Minibinder design against a Chloroflexota lipocalin-like domain-containing protein

The binder covers a surface made mainly of three stretches of the target, a lipocalin-like domain-containing protein from Chloroflexota: an N-terminal strand with basic residues followed by hydrophobic ones, a nearby proline-containing loop, and a strand toward the C-terminus. The sequence shown may be one domain of the full protein. All structures and binding outcomes here are computed predictions, with no affinity measurements behind them.

Target sequence: MKRFYMVLVLTAALLVSACGQKESPIIYPTPELTNDWTVSMTQTGGIMGLQRTIEVNADGSYTVTDSRSGDVVTGTLAADEIGELKGLVTSIKFVAPELQTNCADCFLYDINIQSSGRKLIIQADDVTLPDSGVEALVSFLRGKIEAAMQ

Starting minibinder, 92 residues: SLVVVEIDFLAKNKARVDIDIDGRLTIEADIEYDEDTGTHGFKIVIREGNIIRELTTTAKFEKEYDLQDPDDILLLLRQTLIDNGLLNPDAN

A model of the two together, with the target as the first chain:
């Protein structure tokens, strides 16, 4: 096995984000939910150390799993709920990537959006959620988890 | 800006690329060439802050890229990112 190292000092376009309000060279295109897609969220933590996952498929079928209990609950979104979910995903705003904070009693949210060989993962917690660009999406998915787990 | 590039030449037709830009942006790519189909396979992970993007794709190029040549590997990765709408070509 052979390994190659290169260290560069760049002052040009890669410093766009270093100018404060500028965007990175990476483009954040609007997520496309065409053909087969999945939207999932794993909620972990809180005082009780929960781990709950919802996975929603393109046909509106979804599965809620509680990893602690092993419980599995299935359901189906109505057509207007599928439309709402897709709207919440396509309206995600990437304001500025920020480091994830740690909070001992917070929930952590790991959102996974998959379509056409692309995967977008956005991580947030209860502290960063208002500024994350995904607060409404998390609220929708959390509502489905909570309804399933009563 | 400090850019660190590491390339692992895993086989004749297989390479791994790890790029780190100021510890804020990382790009990791597994690149393979399938001689039977003439296609390149890519698994790319881009991490910036709390956002992770993964792309699994294949592509066929008219140019013959040498996966034992670091310059070819970087050109191939850059072109693949541009073709998939993930990199602004005017920023590089």
């Amino acid at each position: 096995m052979k390994r190659f190292y290169m260290v560069l000092v760049l002052t040009a376009a890669l410093l766009v984000s270093a100018c404060g309000q500028k965007e990175s060279p990476i483009i954040y295109p609007t997520p496309e939910l065409t053909n087969d897609w999945t939207v999932s969220m794993t909620q972990t933590g809180g005082i009780m150390g929960l781990q709950r996952t919802i996975e929603v498929n393109a046909d509106g079928s979804y599965t809620v799993t509680d990893s602690r209990s092993g419980d599995v609950v299935t359901g189906t979104l109505a057509a207007d709920e599928i439309g709402e979910l897709k709207g919440l995903v396509t309206s995600i705003k990437f304001v500025a990537p920020e480091l994830q904070t740690n909070c001992a009693d917070c929930f952590l949210y790991d959102i996974n959006i998959q379509s056409s060989g692309r995967k977008l993962i956005i991580q947030a917690d209860d502290v960063t959620l208002p500024d994350s660009g995904v607060e409404a999406l998390v609220s929708f998915l959390r509502g489905k988890i909570e309804a399933a787990m009563q | 800006s400090l850019v660190v590039v590491e390339i692992d030449f895993l086989a004749k037709n297989k390479a791994r690329v790890d790029i780190d830009i100021d510890g804020r942006l990382t790009i990791e790519a597994d690149i393979e060439y399938d001689e039977d189909t003439g296609t390149h396979g890519f698994k790319i992970v881009i991490r910036e802050g709390n956002i992770i993007r993964e792309l699994t794709t294949t592509a066929k190029f008219e140019k013959e890229y040498d996966l034992q040549d670091p310059d070819d590997i970087l050109l191939l990765l850059r072109q693949t990112l541009i073709d998939n709408g993930l990199l602004n070509p005017d920023a590089n």

In the starting model, the binder's first strand pairs with the target backbone from K2 to L10, and binder E6 and D8 both form salt bridges with target R3. Binder N50 to T56, mostly the fifth strand, pair with target G117 to Q123. The target loop from S24 to P29 meets several binder side chains, including E48, R53 and L86. Each variant is made from the working design, meaning the best so far, and compared with it.

Following I52→F, the complex shows essentially unchanged predicted binding. Binder I52, on the fifth strand, shares a backbone hydrogen bond with target I121 and rests against its side chain. Phenylalanine does both as well, so the larger ring appears to find nothing extra to grip. The working design keeps I52.

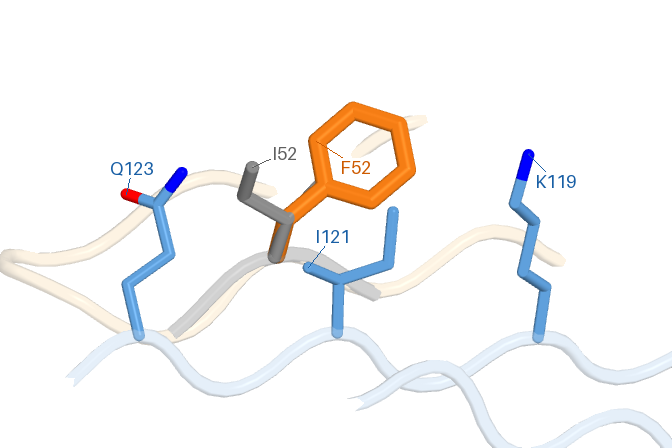
Binder I52→F beside target K119, I121 and Q123, with the old side chain in gray, the new one in orange and target residues in blue. Throughout, dashed lines are the polar contacts of just the one model drawn; the description keeps to bonds found in a majority of the models.

With E6→K on the binder, predicted affinity increases relative to the working design. On the first strand, E6 lies against target R3 and Y5 and forms a salt bridge with R3, whereas lysine has no stable contact with the target. The pose shifts: binder D69 now pairs with target R3, binder D71 also touches it, and binder L74 meets target V7. Meanwhile, binder S1 and V3 lose their backbone bonds to target L10 and L8. The gain may come from this rearrangement, since the lysine's own contacts do not explain it. K6 is carried forward.

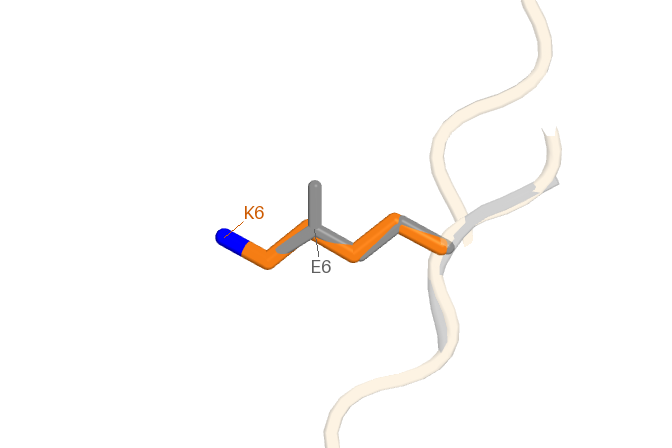
Binder E6→K, with the old binder laid onto the new pose and no target residue close enough to draw.

The predicted effect of F9→Y on binding is neutral. In the current pose, neither ring at this first-strand position holds a contact with the target, so the added hydroxyl has no evident partner there. A new contact between binder V3 and target T11 brings no clear benefit, and F9 stays.

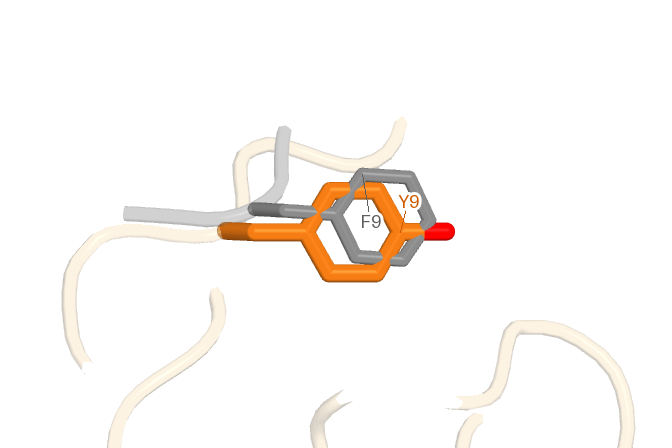
Binder F9→Y, with no target residue near enough to be shown.

Following L86→V, the modelled complex shows greatly impaired binding. This binder loop residue keeps its backbone hydrogen bond to target I27, but its side chain trades target P29 for I26. Binder R53 also moves onto target P29 and gives up Y28 and L120. The shorter, β-branched valine probably cannot fill leucine's place against the proline, and the neighbouring packing seems to suffer with it. L86 is retained.

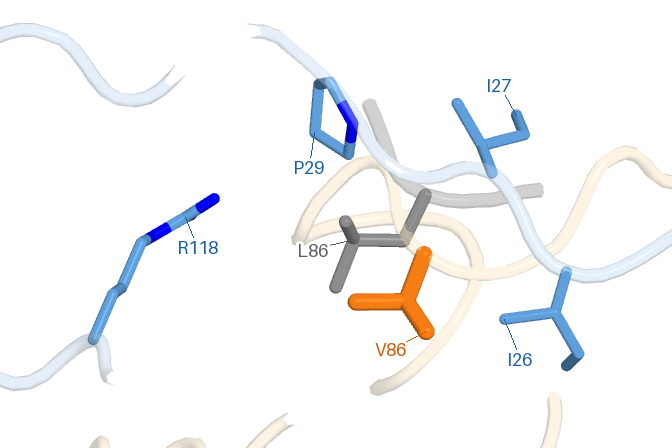
Binder L86→V with target I26, I27, P29 and R118.

In the variant carrying I52→E and L74→Q, computed affinity falls far below that of the working design. Binder E52 preserves the backbone bond and packing with target I121. On the binder's first helix, L74 lies against target V7 and L10, while glutamine only grazes target L8, L10 and L14. The pose shifts, the binder's first strand pairs in a different register, and binder D69 loses its salt bridge to target R3. Both mutations put polar groups against hydrophobic side chains, a plausible cost, but their contributions cannot be separated. Neither is kept.

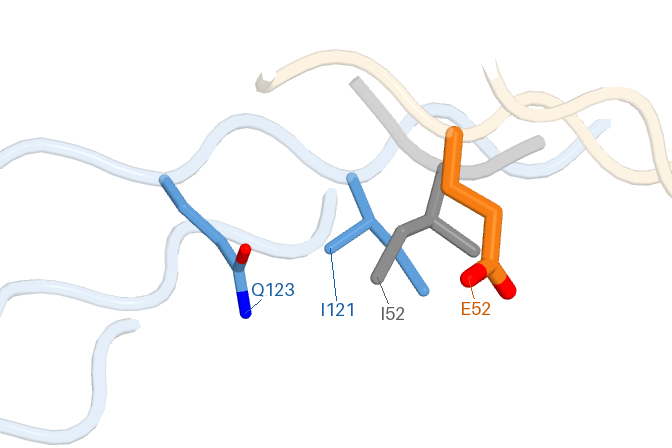
Binder I52→E with target I121 and Q123.

The combined effect of I52→T and R53→E on binding is predicted to be positive. Threonine, β-branched like isoleucine and well suited to a strand, maintains the contacts with target I121. Binder R53 touches target Y28 and L120 and hydrogen-bonds to the backbone of target I27. Of these contacts glutamate keeps only Y28, but it adds a salt bridge to target R118.

The pose shifts again, restoring the backbone bonds from binder S1 and V3 to target L10 and L8 and bringing binder V4 against target V7, while binder D69 and D71 leave target R3. Removing a positive charge near target R118 may help, although neither mutation is tested alone. Both enter the working design.

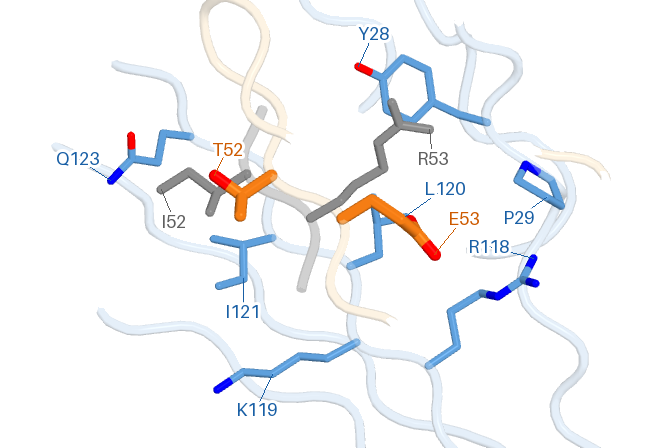
Binder I52→T and R53→E with target Y28, P29, R118, K119, L120, I121 and Q123.

Following A11→G, predicted binding remains about the same. Neither residue at this position on the binder's first strand makes a lasting target contact, so losing the methyl group removes nothing obvious from the interface. A11 stays.

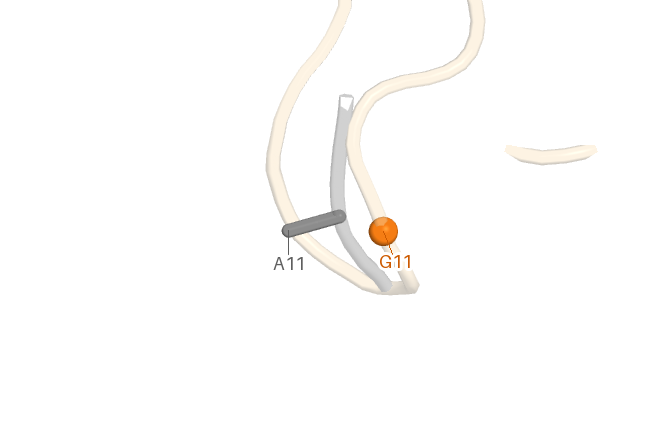
Binder A11→G, with no target residue within drawing range.

With K6→R on the binder, expected affinity roughly matches that of the working design. In the present pose K6 lies against target R3 and Y5, despite sharing R3's positive charge. Arginine reproduces both the packing and the close approach of like charges, which suggests that the two long basic side chains are interchangeable here. The salt bridge from binder E53 to target R118 disappears without an evident penalty. The working design keeps K6.

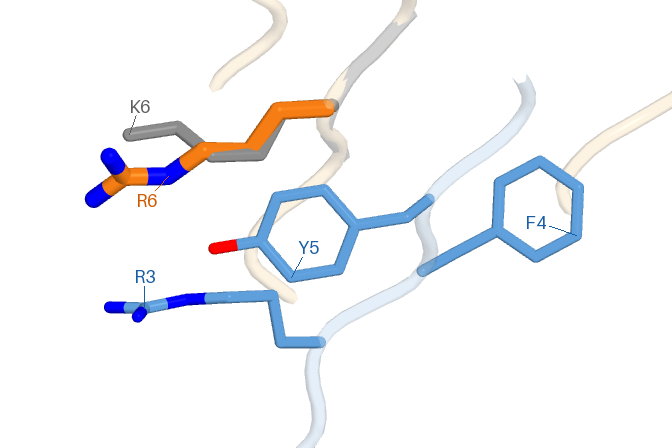
Binder K6→R with target R3, F4 and Y5.

The modelled effect of V4→Q together with D8→N on binding is negative. On the binder's first strand, V4 contacts target V7, and D8 sits against target R3 in a salt bridge. Neither replacement keeps a steady hold on the target. The pose shifts, and binder S1, V3 and V5 lose their backbone bonds to the target strand. New contacts with target L14 and L15 apparently fail to compensate. Either the lost hydrophobic contact or the lost charge pair could be responsible, and both mutations are dropped.

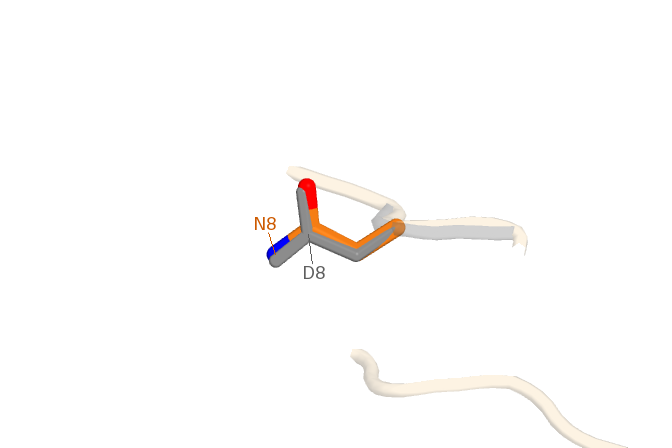
Binder D8→N, with the old binder superimposed on the new pose and no target residue close enough to show.

Following F9→L, the complex shows little change in computed binding. Binder F9 now lies along target K2, R3 and F4 and shares a backbone hydrogen bond with K2. Leucine retains the bond but touches only K2, and binder I7 also loses its packing against target F4. The broader coverage of the aromatic ring therefore seems dispensable while the backbone stays paired. F9 remains.

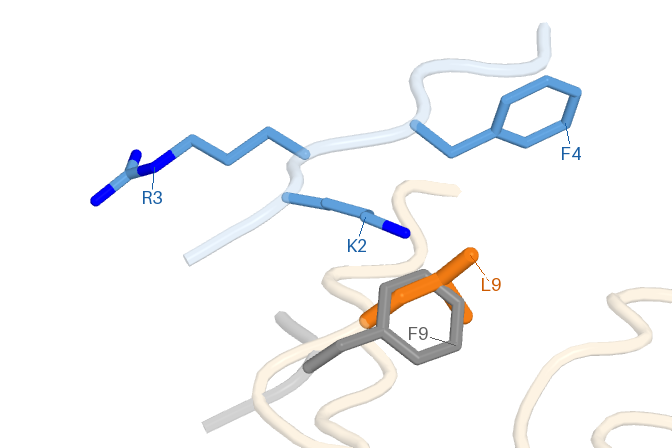
Binder F9→L with target K2, R3 and F4.

In the E48→F variant, predicted affinity drops sharply relative to the working design. From the binder's fourth strand, E48 hydrogen-bonds to target S24 and Y28, whose hydroxyl groups are natural partners for a carboxylate. Phenylalanine rests against target Y28 and P97 but cannot make those bonds. The pose shifts, and the binder's first strand loses contacts with target V7, L8 and L10. This site appears to need a polar partner more than added hydrophobic bulk, and E48 is retained.

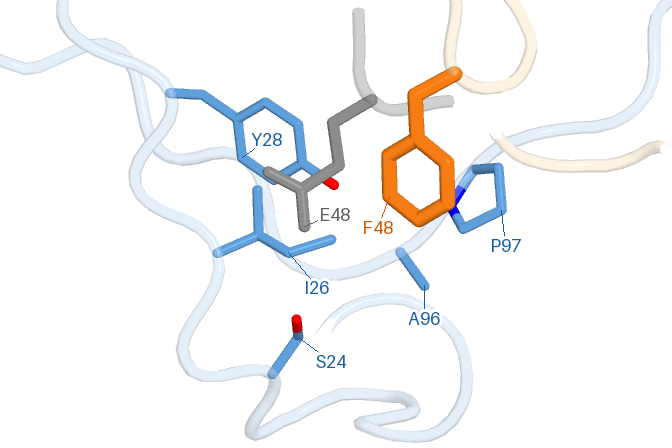
Binder E48→F with target S24, I26, Y28, A96 and P97.

The effect of L2→V on binding is computed to be neutral. Near the start of the binder's first strand, both side chains merely brush target V7, L8 and V9, which probably explains the tolerance. Binder E53 again loses its salt bridge to target R118 at no clear cost, suggesting that this bridge contributes little. L2 stays.

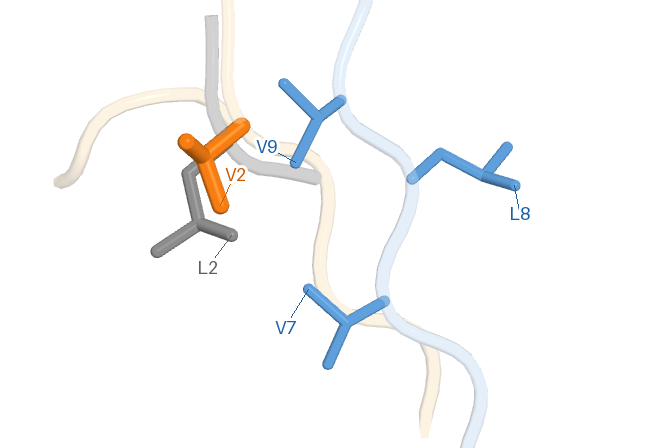
Binder L2→V with target V7, L8 and V9.

Following P70→A, the modelled complex binds about as well as before. P70, on the binder's first helix, touches target F4, and alanine lets that contact go. This small piece of packing appears to be peripheral. The working design keeps P70.

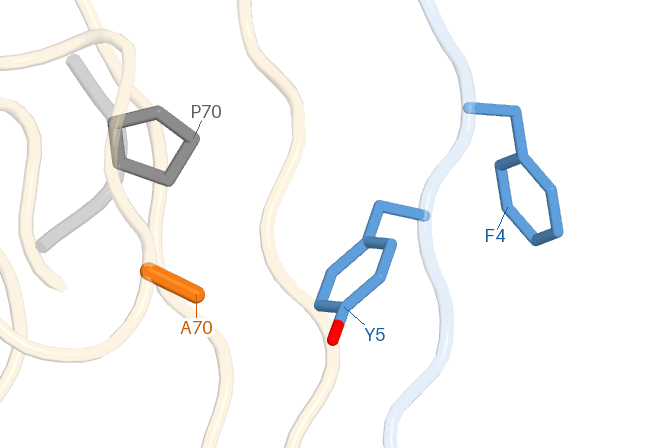
Binder P70→A with target F4 and Y5.

With D8→N alone on the binder, predicted affinity is far lower than in the working design. Asparagine is close to aspartate in size but uncharged, and it loses both the salt bridge and the packing with target R3. As the pose shifts, binder S1 and V3 lose their backbone bonds to the target and binder V4 leaves target V7, although new packing forms with target L10 and L15. The charge pair likely helps hold the strands in register. This mutation could account for the earlier loss alongside V4→Q, though the contacts do not explain why that double variant suffers less. D8 is retained.

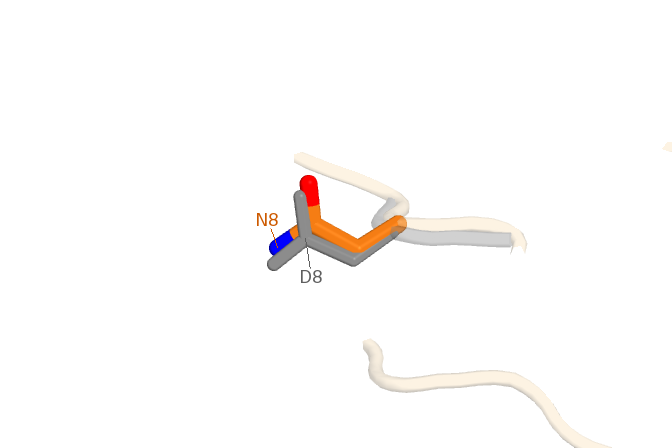
Binder D8→N, with the old binder overlaid on the new pose and no target residue near enough to draw.

The predicted effect of E53→Y on binding is positive. Binder E53 touches target Y28 and forms a salt bridge with target R118. Tyrosine spreads across target Y28, P29 and L120, and hydrogen-bonds to both R118 and the backbone of P29. Binder I46 also gains contact with target Y28, and binder N84 adds a hydrogen bond to target R118. Tyrosine seems to suit this junction of loop and strand because its ring covers hydrophobic surface while its hydroxyl serves the polar groups alongside. Y53 is carried forward.

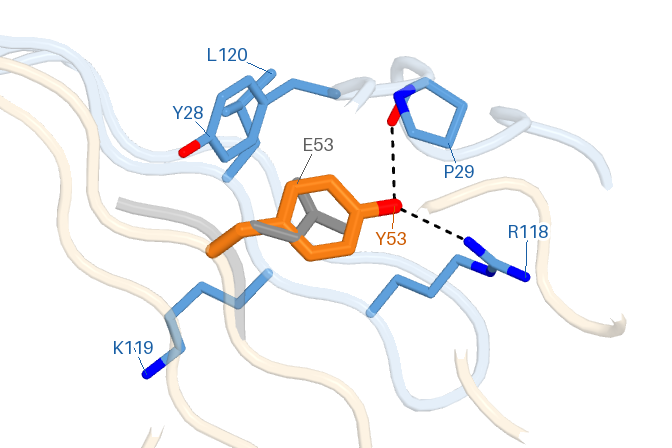
Binder E53→Y with target Y28, P29, R118, K119 and L120.

The best design overall thus differs from the start by E6→K, I52→T and R53→Y. It is predicted to bind far better than the starting minibinder, and its interface is modelled with confidence.

Final sequence: SLVVVKIDFLAKNKARVDIDIDGRLTIEADIEYDEDTGTHGFKIVIREGNITYELTTTAKFEKEYDLQDPDDILLLLRQTLIDNGLLNPDAN

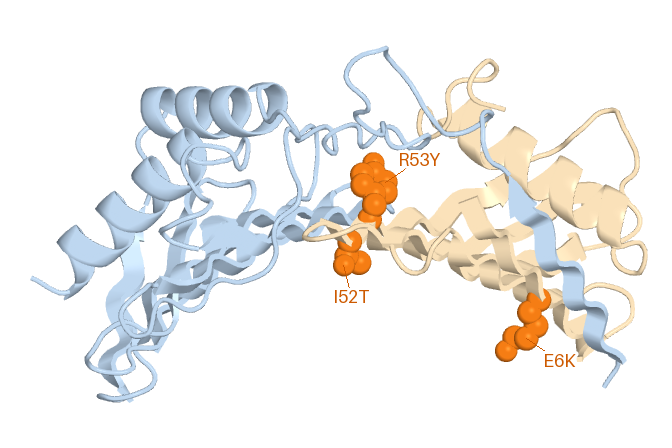
The whole final complex, with the target in pale blue, the binder in pale orange and the side chains that differ from the start as orange spheres.

The predictions favor a binder that pairs backbone to backbone with both target strands and grips the target loop from S24 to P29. Around that loop, they favor a hydrogen-bond acceptor such as glutamate at binder position 48, leucine at 86 to reach target P29, and tyrosine at 53 to link the loop with target R118 and L120. On the binder's first strand, they favor an acidic residue at 8 facing target R3. Lysine is preferred to glutamate at binder position 6, with arginine about equal to lysine, so a salt bridge to target R3 is not equally valuable from every position.

The models tolerate the substitutions tried at binder positions 2, 9, 11 and 70, and accept isoleucine, phenylalanine or threonine at 52. They argue against neutralizing binder D8, replacing E48 with a hydrophobic ring, shortening L86 to valine, or combining glutamate at 52 with glutamine at 74.